# Swaps in a minibinder against a G2P N-terminal domain-containing protein

The target is a bacterial replication-associated protein G2P N-terminal domain-containing protein.

Target sequence: MIDTIVLKIPKGQYYISKPDKFSKNADDFTKYEKPISKITNNPTAEERRLHHYRPCLTLTKRWTKDGQIAQELTIQFSAPKLLYGNNLEELTDSDFDAVLERLTNSLRDIGVNILKPLLATAQVSAVHYSKNIELEDGYTPSFVIKELMKVNISKKLDITRHGFQNDGQSLQYYATSNSLVFYDKIQDIQKTKNRSIDKDQNYIQRSLFEQAQEQKLEILRVEIRIADRRKLNSLLQKLGYPKNPTFKDVFCSGTSQKVVSYYWQELIANHNLFIFTSDIKPKQILNTILINHPKIKHKQAIFLTGLYLLAKDATGIRELRQMLNNRANPRTWTRIVKELKNLNKSPAQYDGWVKQVIAQIDEFQPYKPRFEM

Starting binder sequence: SEIEEFLEEAKEIIKDMIEELKSSDISEERRKEIIEDLVFMLIYAKKYFGDEALERLKKFIKSLQ

Computed backbone of the complex, before any changes:
Amino acid sequence: MIDTIVLKIPKGQYYISKPDKFSKNADDFTKYEKPISKITNNPTAEERRLHHYRPCLTLTKRWTKDGQIAQELTIQFSAPKLLYGNNLEELTDSDFDAVLERLTNSLRDIGVNILKPLLATAQVSAVHYSKNIELEDGYTPSFVIKELMKVNISKKLDITRHGFQNDGQSLQYYATSNSLVFYDKIQDIQKTKNRSIDKDQNYIQRSLFEQAQEQKLEILRVEIRIADRRKLNSLLQKLGYPKNPTFKDVFCSGTSQKVVSYYWQELIANHNLFIFTSDIKPKQILNTILINHPKIKHKQAIFLTGLYLLAKDATGIRELRQMLNNRANPRTWTRIVKELKNLNKSPAQYDGWVKQVIAQIDEFQPYKPRFEM
Amino acid sequence: SEIEEFLEEAKEIIKDMIEELKSSDISEERRKEIIEDLVFMLIYAKKYFGDEALERLKKFIKSLQ
């Protein structure tokens, strides 16, 4: 479902009764004709110590060429943290009115007054789509993340970079406008070292982590972070949804499922799942190729067998691409990927964790902890 | 009803606005901002709930002056 959301409220739709709670960080750096001033109202050190979750606010003033001031309020918050005090428990479509009520009251408590119809219709400029995957049968998030490191991410969805973080507990594929993130949700709850206004470690009680550890929960979190309105609109339009969604429009598990599934398919599943199959002996691979391609030349069958074995090596497809990415022929990898996709087989051959991830992305049932929160 | 919930919420906000406008230490810039915000609230009340909502809020504002 959704987690972090960024709303934009134009001048005239808000009343700020405590303007002194905004820090003045006037940024008059003009790039010629476009000066911008931003002031913020974010959780204080005391609010963080008390573990009271509330939104982060930015008030932007922009000077126009005709001397007018364009003003906009930006509201950033985690919807599940507002309602449940955590983002381990996932929202349902029926939670919208409760989240809207909590958002309205939380804003009013910090001196920001916005009528509920105006909040519900507010334009969305950024959103995180997420799914908590419960791993079973001894699989752990760190194991799955290690396996995902073998994947060769195609340059799709504007993603060009990747990173490993938190001692192998997090894997990110990213660009400025968007990212696909995998991480250990239970371990993330206890982390306190990273500066983040929306990080769980600031707002989740230690008892939640202890209960999750007692239950031996293994939660792999999949998260698609859309950082700006242009990317959000492009993504939604690609999936057949209208542009310029309101807060109410984005509060939809069906849309969230399509986004999570789309990123999973385009970046991971369509090109890489063959490496996550049961141990297959070299002669079995060759035999499978010959059965599926009865007119294939023997030289090409042996070539594909060799590629398959190299791609399944402990260092994975990504290192194989680097070894073969010759300056003389940048299209060699494209040919290799085309041949390897023909080795994708029945889903019954996939490793257990792959089946668990696919099933939970497809069913998209809201995760609910089995212990008291 | 939706109109009654809206009017209850709007009246609370308007009460705070009028209270600040009555403050003796309010700047002219701040006064102008609050008046603009109040005018926009009346415009949105009419847009979403029609002339009944607008007139009820105008009457409420008058009662606070």
């Amino acid at each position: 479902m959704i987690d972090t959301i960024v709303l934009k409220i134009p001048k005239g739709q808000y009343y700020i009764s405590k303007p002194d709670k905004f820090s003045k960080n006037a940024d008059d750096f003009t790039k010629y004709e476009k000066p911008i001033s931003k002031i913020t109202n974010n959780p204080t050190a005391e609010e963080r110590r008390l573990h009271h979750y509330r939104p982060c606010l930015t008030l932007t003033k922009r000077w126009t060429k005709d001397g007018q001031i364009a003003q906009e309020l930006t509201i950033q918050f985690s919807a599940p943290k507002l309602l449940y005090g955590n983002n381990l428990e996932e929202l349902t479509d029926s939670d919208f009115d409760a989240v809207l009520e909590r958002l309205t009251n939380s804003l009013r408590d910090i001196g920001v007054n916005i009528l509920k119809p105006l909040l519900a219709t507010a334009q969305v400029s950024a959103v995180h789509y997420s799914k908590n995957i419960e791993l079973e049968d001894g699989y752990t998030p760190s194991f799955v993340i290690k396996e995902l490191m073998k994947v060769n991410i195609s340059k799709k969805l504007d993603i060009t970079r990747h990173g490993f973080q938190n001692d192998g507990q997090s894997l990110q594929y990213y660009a400025t406008s968007n990212s696909l993130v995998f991480y250990d949700k239970i371990q993330d709850i206890q982390k306190t070292k990273n500066r983040s206004i929306d990080k769980d470690q600031n707002y989740i009680q230690r008892s939640l982590f202890e209960q999750a550890q007692e239950q031996k929960l293994e939660i792999l979190r999949v998260e698609i972070r859309i950082a700006d309105r242009r990317k959000l609109n492009s993504l939604l339009q690609k999936l057949g949804y209208p542009k310029n969604p309101t807060f109410k429009d984005v509060f939809c598990s069906g849309t969230s499922q399509k986004v999570v599934s789309y990123y999973w398919q385009e970046l991971i599943a369509n090109h890489n799942l063959f490496i996550f199959t049961s141990d297959i002996k070299p002669k079995q691979i060759l035999n499978t190729i010959l059965i599926n391609h009865p007119k294939i030349k023997h030289k090409q069958a042996i070539f594909l067998t060799g590629l398959y074995l190299l791609a399944k090596d402990a260092t994975g497809i990504r290192e194989l691409r680097q070894m073969l990415n010759n300056r003389a022929n940048p299209r060699t990898w494209t040919r290799i990927v085309k041949e390897l996709k023909n080795l994708n087989k029945s889903p019954a051959q996939y490793d257990g964790w792959v089946k668990q991830v696919i099933a939970q992305i497809d069913e998209f049932q809201p995760y609910k902890p089995r212990f008291e929160m | 009803s939706e109109i009654e919930e809206f009017l209850e919420e709007a009246k609370e906000i308007i009460k705070d606005m009028i209270e600040e406008l009555k403050s003796s230490d309010i700047s002219e810039e701040r006064r102008k901002e609050i008046i603009e915000d109040l005018v926009f609230m009346l415009i949105y009340a009419k847009k979403y709930f029609g002339d009944e909502a607008l007139e009820r809020l105008k009457k409420f504002i008058k009662s606070l002056q």

All structures and binding effects here are computed predictions, and none has been confirmed by experiment.

1. The first mutant pairs Ile34→Val with Phe40→Tyr in the binder's second helix, where Ile34 grazes target Tyr15 and Phe40 rests on target Gly12. Which way does predicted binding move? Upward, making this the best design so far. Val34 settles against Tyr15, Tyr40 stays on Gly12, and binder Tyr48 gains contact with target Pro117. Closer packing may help, but this mutant alone cannot separate the two swaps.

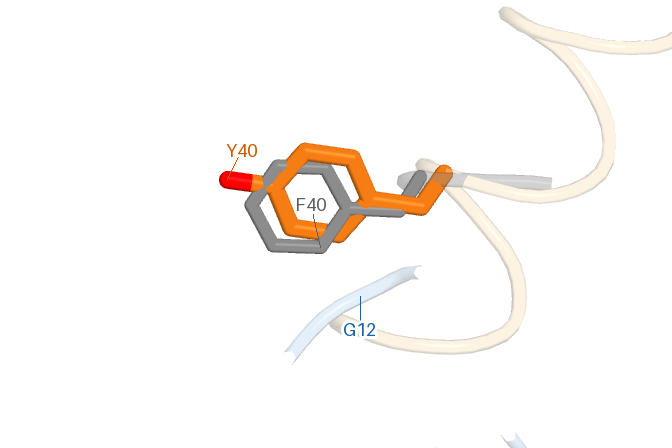
Phe40→Tyr beside target Gly12, with the old side chain gray, the new one orange and target residues blue. Throughout, dashed lines are the polar contacts of just the one model drawn; the description keeps to bonds found in a majority of the models.

2. In the binder's first helix, Glu12 forms a salt bridge with target Arg108, and Met17 lies against target Tyr15. Would Glu12→Gln with Met17→Phe disrupt predicted binding? Yes, severely, and both swaps are dropped. No reliable bound structure emerges. The lost charge, the bulkier ring or both could be responsible.

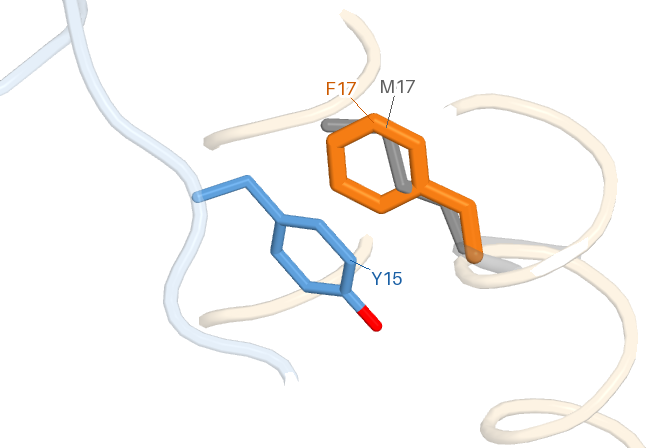
Met17→Phe near target Tyr15.

3. Binder Tyr40 covers target Gly12. Does Tyr40→Thr make a weaker binder in the prediction? Yes, far weaker, so Tyr40 stays. Threonine still touches Gly12, so the contacts alone do not explain the drop. Glycine leaves the backbone exposed, and a broad ring probably covers it better than a small, branched side chain.

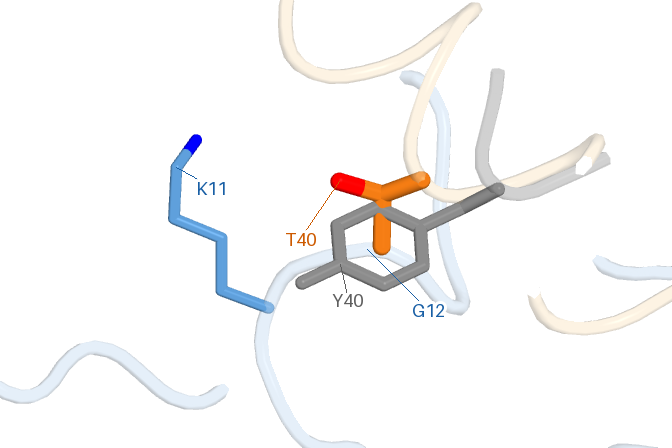
Tyr40→Thr with target Lys11 and Gly12.

4. Binder Glu20, in the first helix, hydrogen-bonds to target Tyr15. In which direction does Glu20→Gln shift modelled binding? Neither to speak of, and Glu20 is retained. Glutamine bonds to the backbone of target Ser17 instead, while binder Asp16 packs against Tyr15 and hydrogen-bonds to it. The new contacts may offset the lost one.

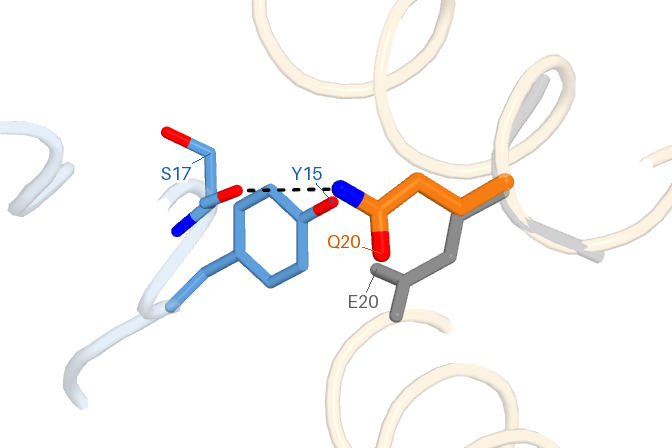
Glu20→Gln with target Tyr15 and Ser17.

5. Binder Phe49, in the second helix, has no lasting contact with the target. Would Phe49→Arg be expected to disrupt binding? No, it enhances predicted binding and joins the best design so far. Arginine only brushes target Pro117, which hardly explains the gain. A charged side chain may suit this peripheral spot better than an oily ring.

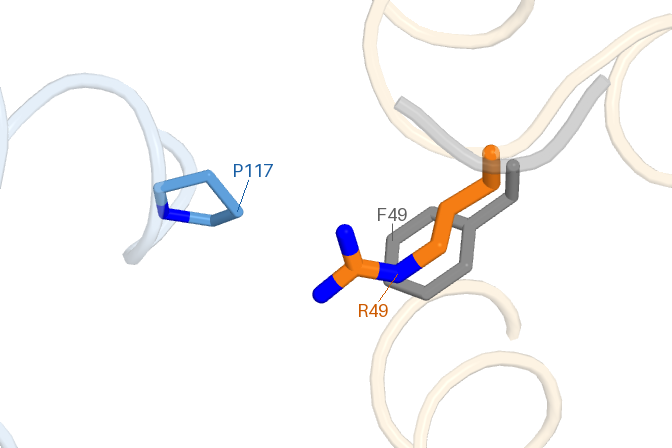
Phe49→Arg near target Pro117.

6. From the second helix, binder Arg30 hydrogen-bonds to the backbone of target Ile16. Does Arg30→Asn weaken computed binding? Yes, greatly, so Arg30 remains. Asparagine makes no stable target contact, and binder Glu33 loses its salt bridge to target Lys11, although binder Asp16 gains one to target Arg108. Asparagine can donate hydrogen bonds but is probably too short to reach.

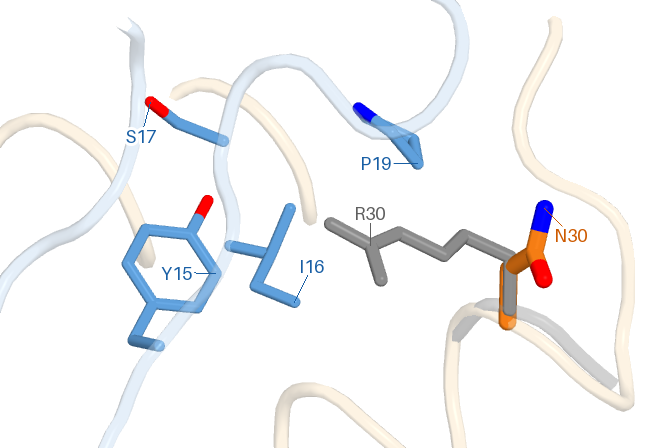
Arg30→Asn with target Tyr15, Ile16, Ser17 and Pro19.

7. Tyr40→Phe removes the hydroxyl from the binder ring lying on target Gly12. Does predicted binding go up or down? It stays about level, and Tyr40 is kept. Phenylalanine also rests on Gly12, and binder Asp16 picks up a salt bridge to target Arg108. The ring seems to matter more than the hydroxyl, which suggests that Val34 supplied the first mutant's gain.

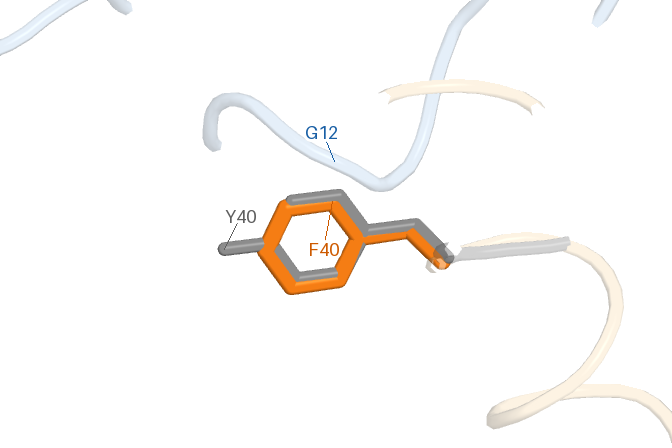
Tyr40→Phe beside target Gly12.

8. Arg30→Leu puts a hydrophobic side chain where the binder hydrogen-bonds to the backbone of target Ile16. Would this disrupt modelled binding? Yes, badly, and the swap is discarded. The bound arrangement becomes uncertain, so new contacts cannot be assigned. Leucine's side chain cannot donate a hydrogen bond, a likely reason for the loss.

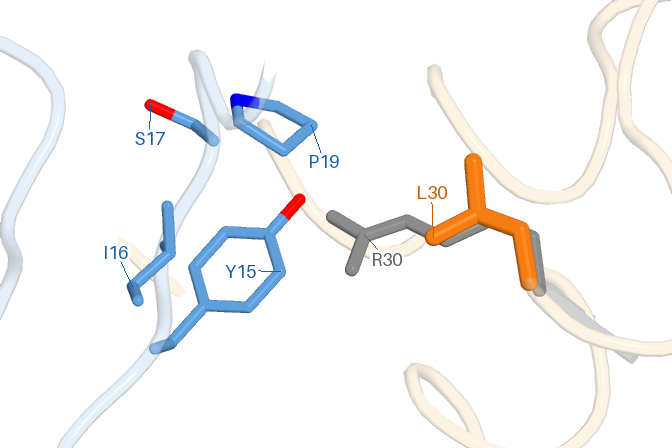
Arg30→Leu with target Tyr15, Ile16, Ser17 and Pro19.

9. Binder Asp37, in the second helix, forms a salt bridge with target Lys11. Does Asp37→Glu give a weaker predicted binder? Yes, plainly weaker, so Asp37 stays. Glutamate lies against target Tyr15 instead, and binder Glu36 pairs with Lys11. The charge is unchanged, so the extra length probably fits less well.

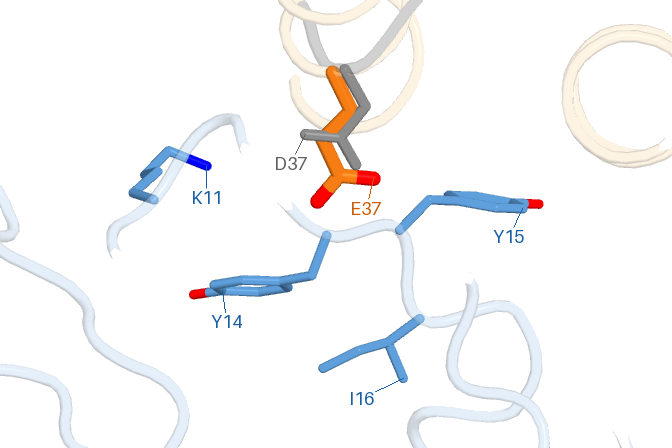
Asp37→Glu with target Lys11, Tyr14, Tyr15 and Ile16.

10. Early in the first helix, binder Phe6 nestles against target Leu115 and Pro117. Which way does Phe6→Arg move computed binding? Sharply downward, and Phe6 is kept. Arginine finds no steady partner, and binder Tyr48 loses its hydrogen bond to target Thr121. This nonpolar patch likely suits a hydrophobic ring much better than a flexible, charged chain.

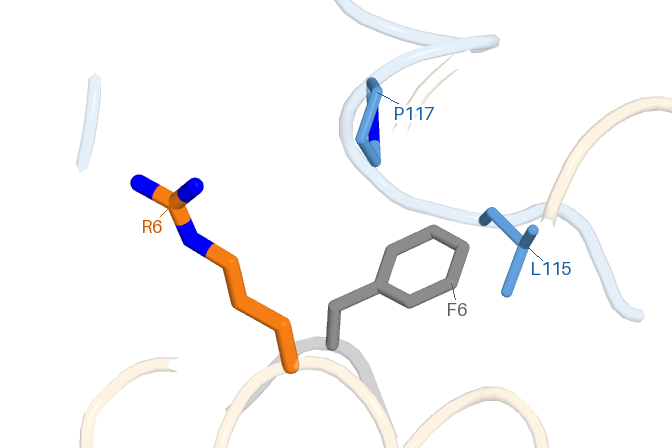
Phe6→Arg with target Leu115 and Pro117.

11. Arg30→His offers a polar ring in place of the binder's hydrogen-bond donor to the target Ile16 backbone. Would predicted binding be disrupted? Yes, heavily, so Arg30 stays. Histidine only skims target Ile16 and Pro19, and binder Glu33 again loses its bridge to target Lys11. Like asparagine, it seems to lack the reach for the backbone bond.

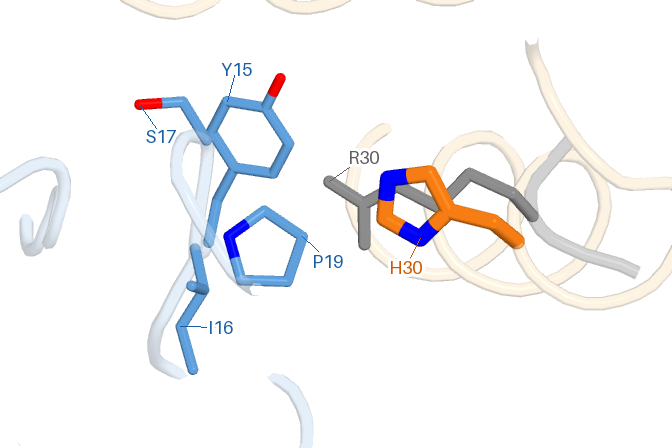
Arg30→His with target Tyr15, Ile16, Ser17 and Pro19.

12. Binder Tyr48, in the second helix, sits against target Pro117 and Leu118 and hydrogen-bonds to target Thr121. Does Tyr48→Leu make a weaker binder in the model? No, a stronger one, and it becomes the best design so far. Leucine gives up the hydrogen bond but keeps the packing, and binder Tyr44 gains contact with target Gly12. Leucine may fit this nonpolar surface more snugly, letting its neighbor settle.

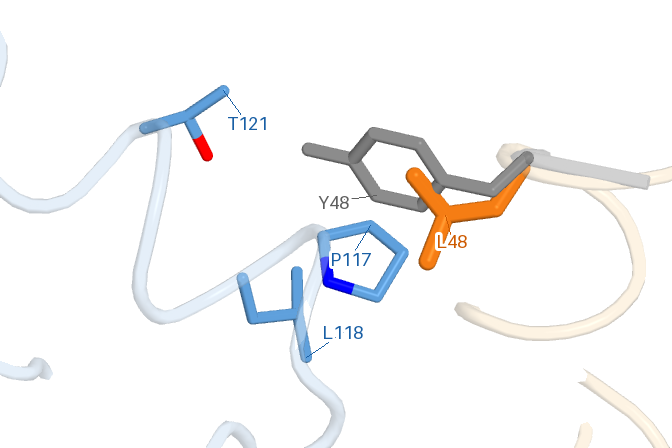
Tyr48→Leu with target Pro117, Leu118 and Thr121.

13. Binder Arg30 now leans on target Pro19 as well as bonding to the target Ile16 backbone. In which direction does the charge reversal Arg30→Glu take predicted binding? Steeply downward, and it is not carried forward. No dependable placement of the binder results. Glutamate is shorter and normally accepts hydrogen bonds, so it probably cannot stand in for a long donor.

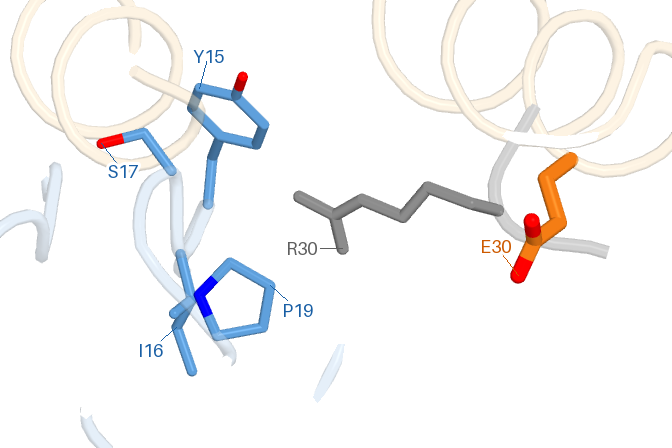
Arg30→Glu laid onto the earlier design's pose, with target Tyr15, Ile16, Ser17 and Pro19.

14. Binder Asp16, in the first helix, forms a salt bridge with target Arg108. Would Asp16→His be expected to disrupt binding? No, binding looks undisturbed, and with no gain Asp16 remains. Histidine lightly touches target Tyr15, while binder Ile13 loses its packing there. The bridge seems dispensable, perhaps because binder Glu12 can also pair with Arg108.

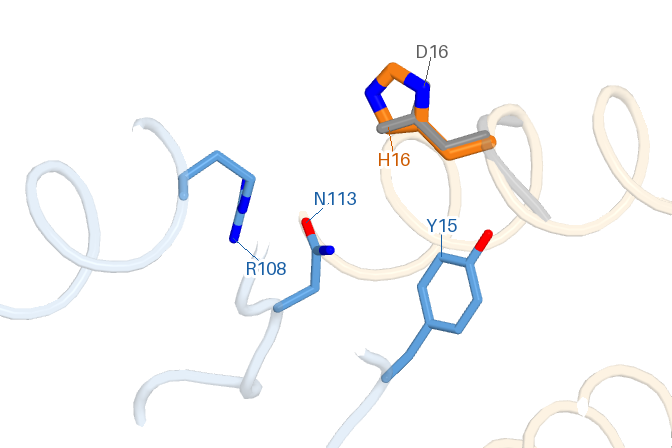
Asp16→His with target Tyr15, Arg108 and Asn113.

15. Binder Ile26, in the loop between the helices, has no regular target contact, and Met41, in the second helix, just grazes target Leu115. Does Ile26→Val with Met41→Gln weaken predicted binding? Yes, drastically, and neither swap is kept. The complex cannot be modelled with confidence, and such slight contacts do not explain why. Either swap might unsettle the binder's own packing.

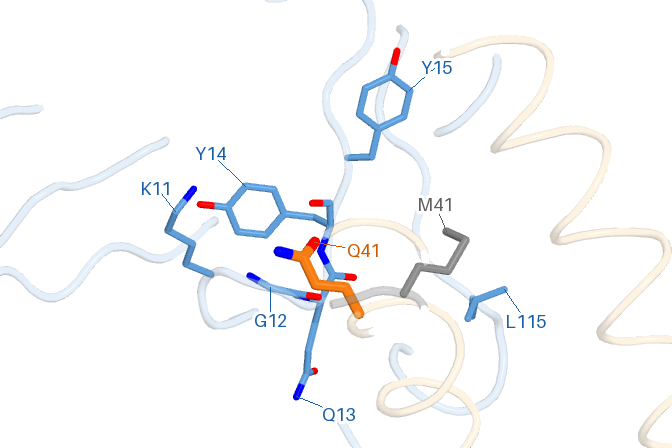
Met41→Gln laid onto the earlier design's pose, with target Lys11, Gly12, Gln13, Tyr14, Tyr15 and Leu115.

16. Binder Leu48 rests on target Pro117 and Leu118. Which way does Leu48→Val shift modelled binding? Plainly downward, so Leu48 stays. Valine loses steady contact with the target. Binder Tyr44 leaves target Gly12 and Gln13 for Leu115, while binder Tyr40 packs against Gln13 and hydrogen-bonds to it. Valine is probably too short to reach the patch that leucine and tyrosine both touch.

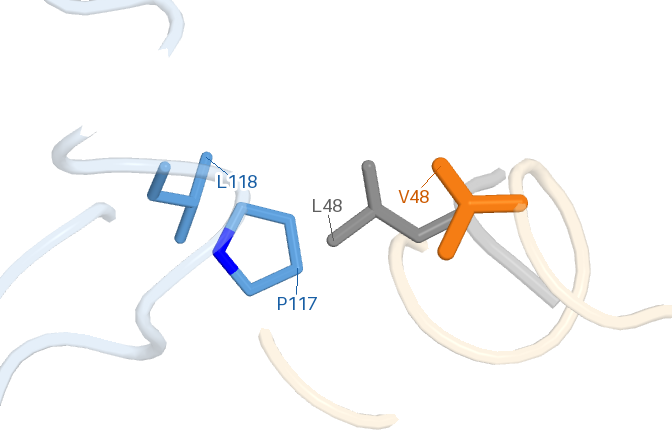
Leu48→Val with target Pro117 and Leu118.

The best design overall is mutant 12, which carries Ile34→Val, Phe40→Tyr, Tyr48→Leu and Phe49→Arg. It is predicted to bind far better than the starting binder, with a confidently modelled interface.

Final binder sequence: SEIEEFLEEAKEIIKDMIEELKSSDISEERRKEVIEDLVYMLIYAKKLRGDEALERLKKFIKSLQ

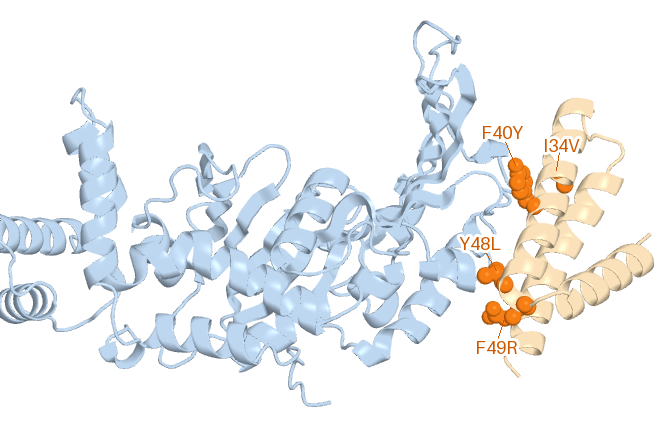
The final complex, with the target pale blue, the binder pale orange and side chains that differ from the start as orange spheres.

The predictions favor a binder that covers the target's nonpolar patch with Phe6 on Leu115 and Pro117, and Leu48 on Pro117 and Leu118. They also favor Arg30 reaching the target's Ile16 backbone, and an aromatic ring at binder position 40 over target Gly12. In the final model, binder Ile13, Met17 and Val34 gather around target Tyr15, while binder Tyr44 spans target Gly12, Gln13 and Leu118.

Elsewhere on the binder, the predictions prefer aspartate to glutamate at 37 and arginine to phenylalanine at 49, and they tolerate histidine at 16 or glutamine at 20. They argue against arginine at 6, threonine at 40, valine at 48 and every replacement tried for Arg30. The pairs Glu12→Gln with Met17→Phe and Ile26→Val with Met41→Gln are also disfavored, though the responsible swap in each remains unknown.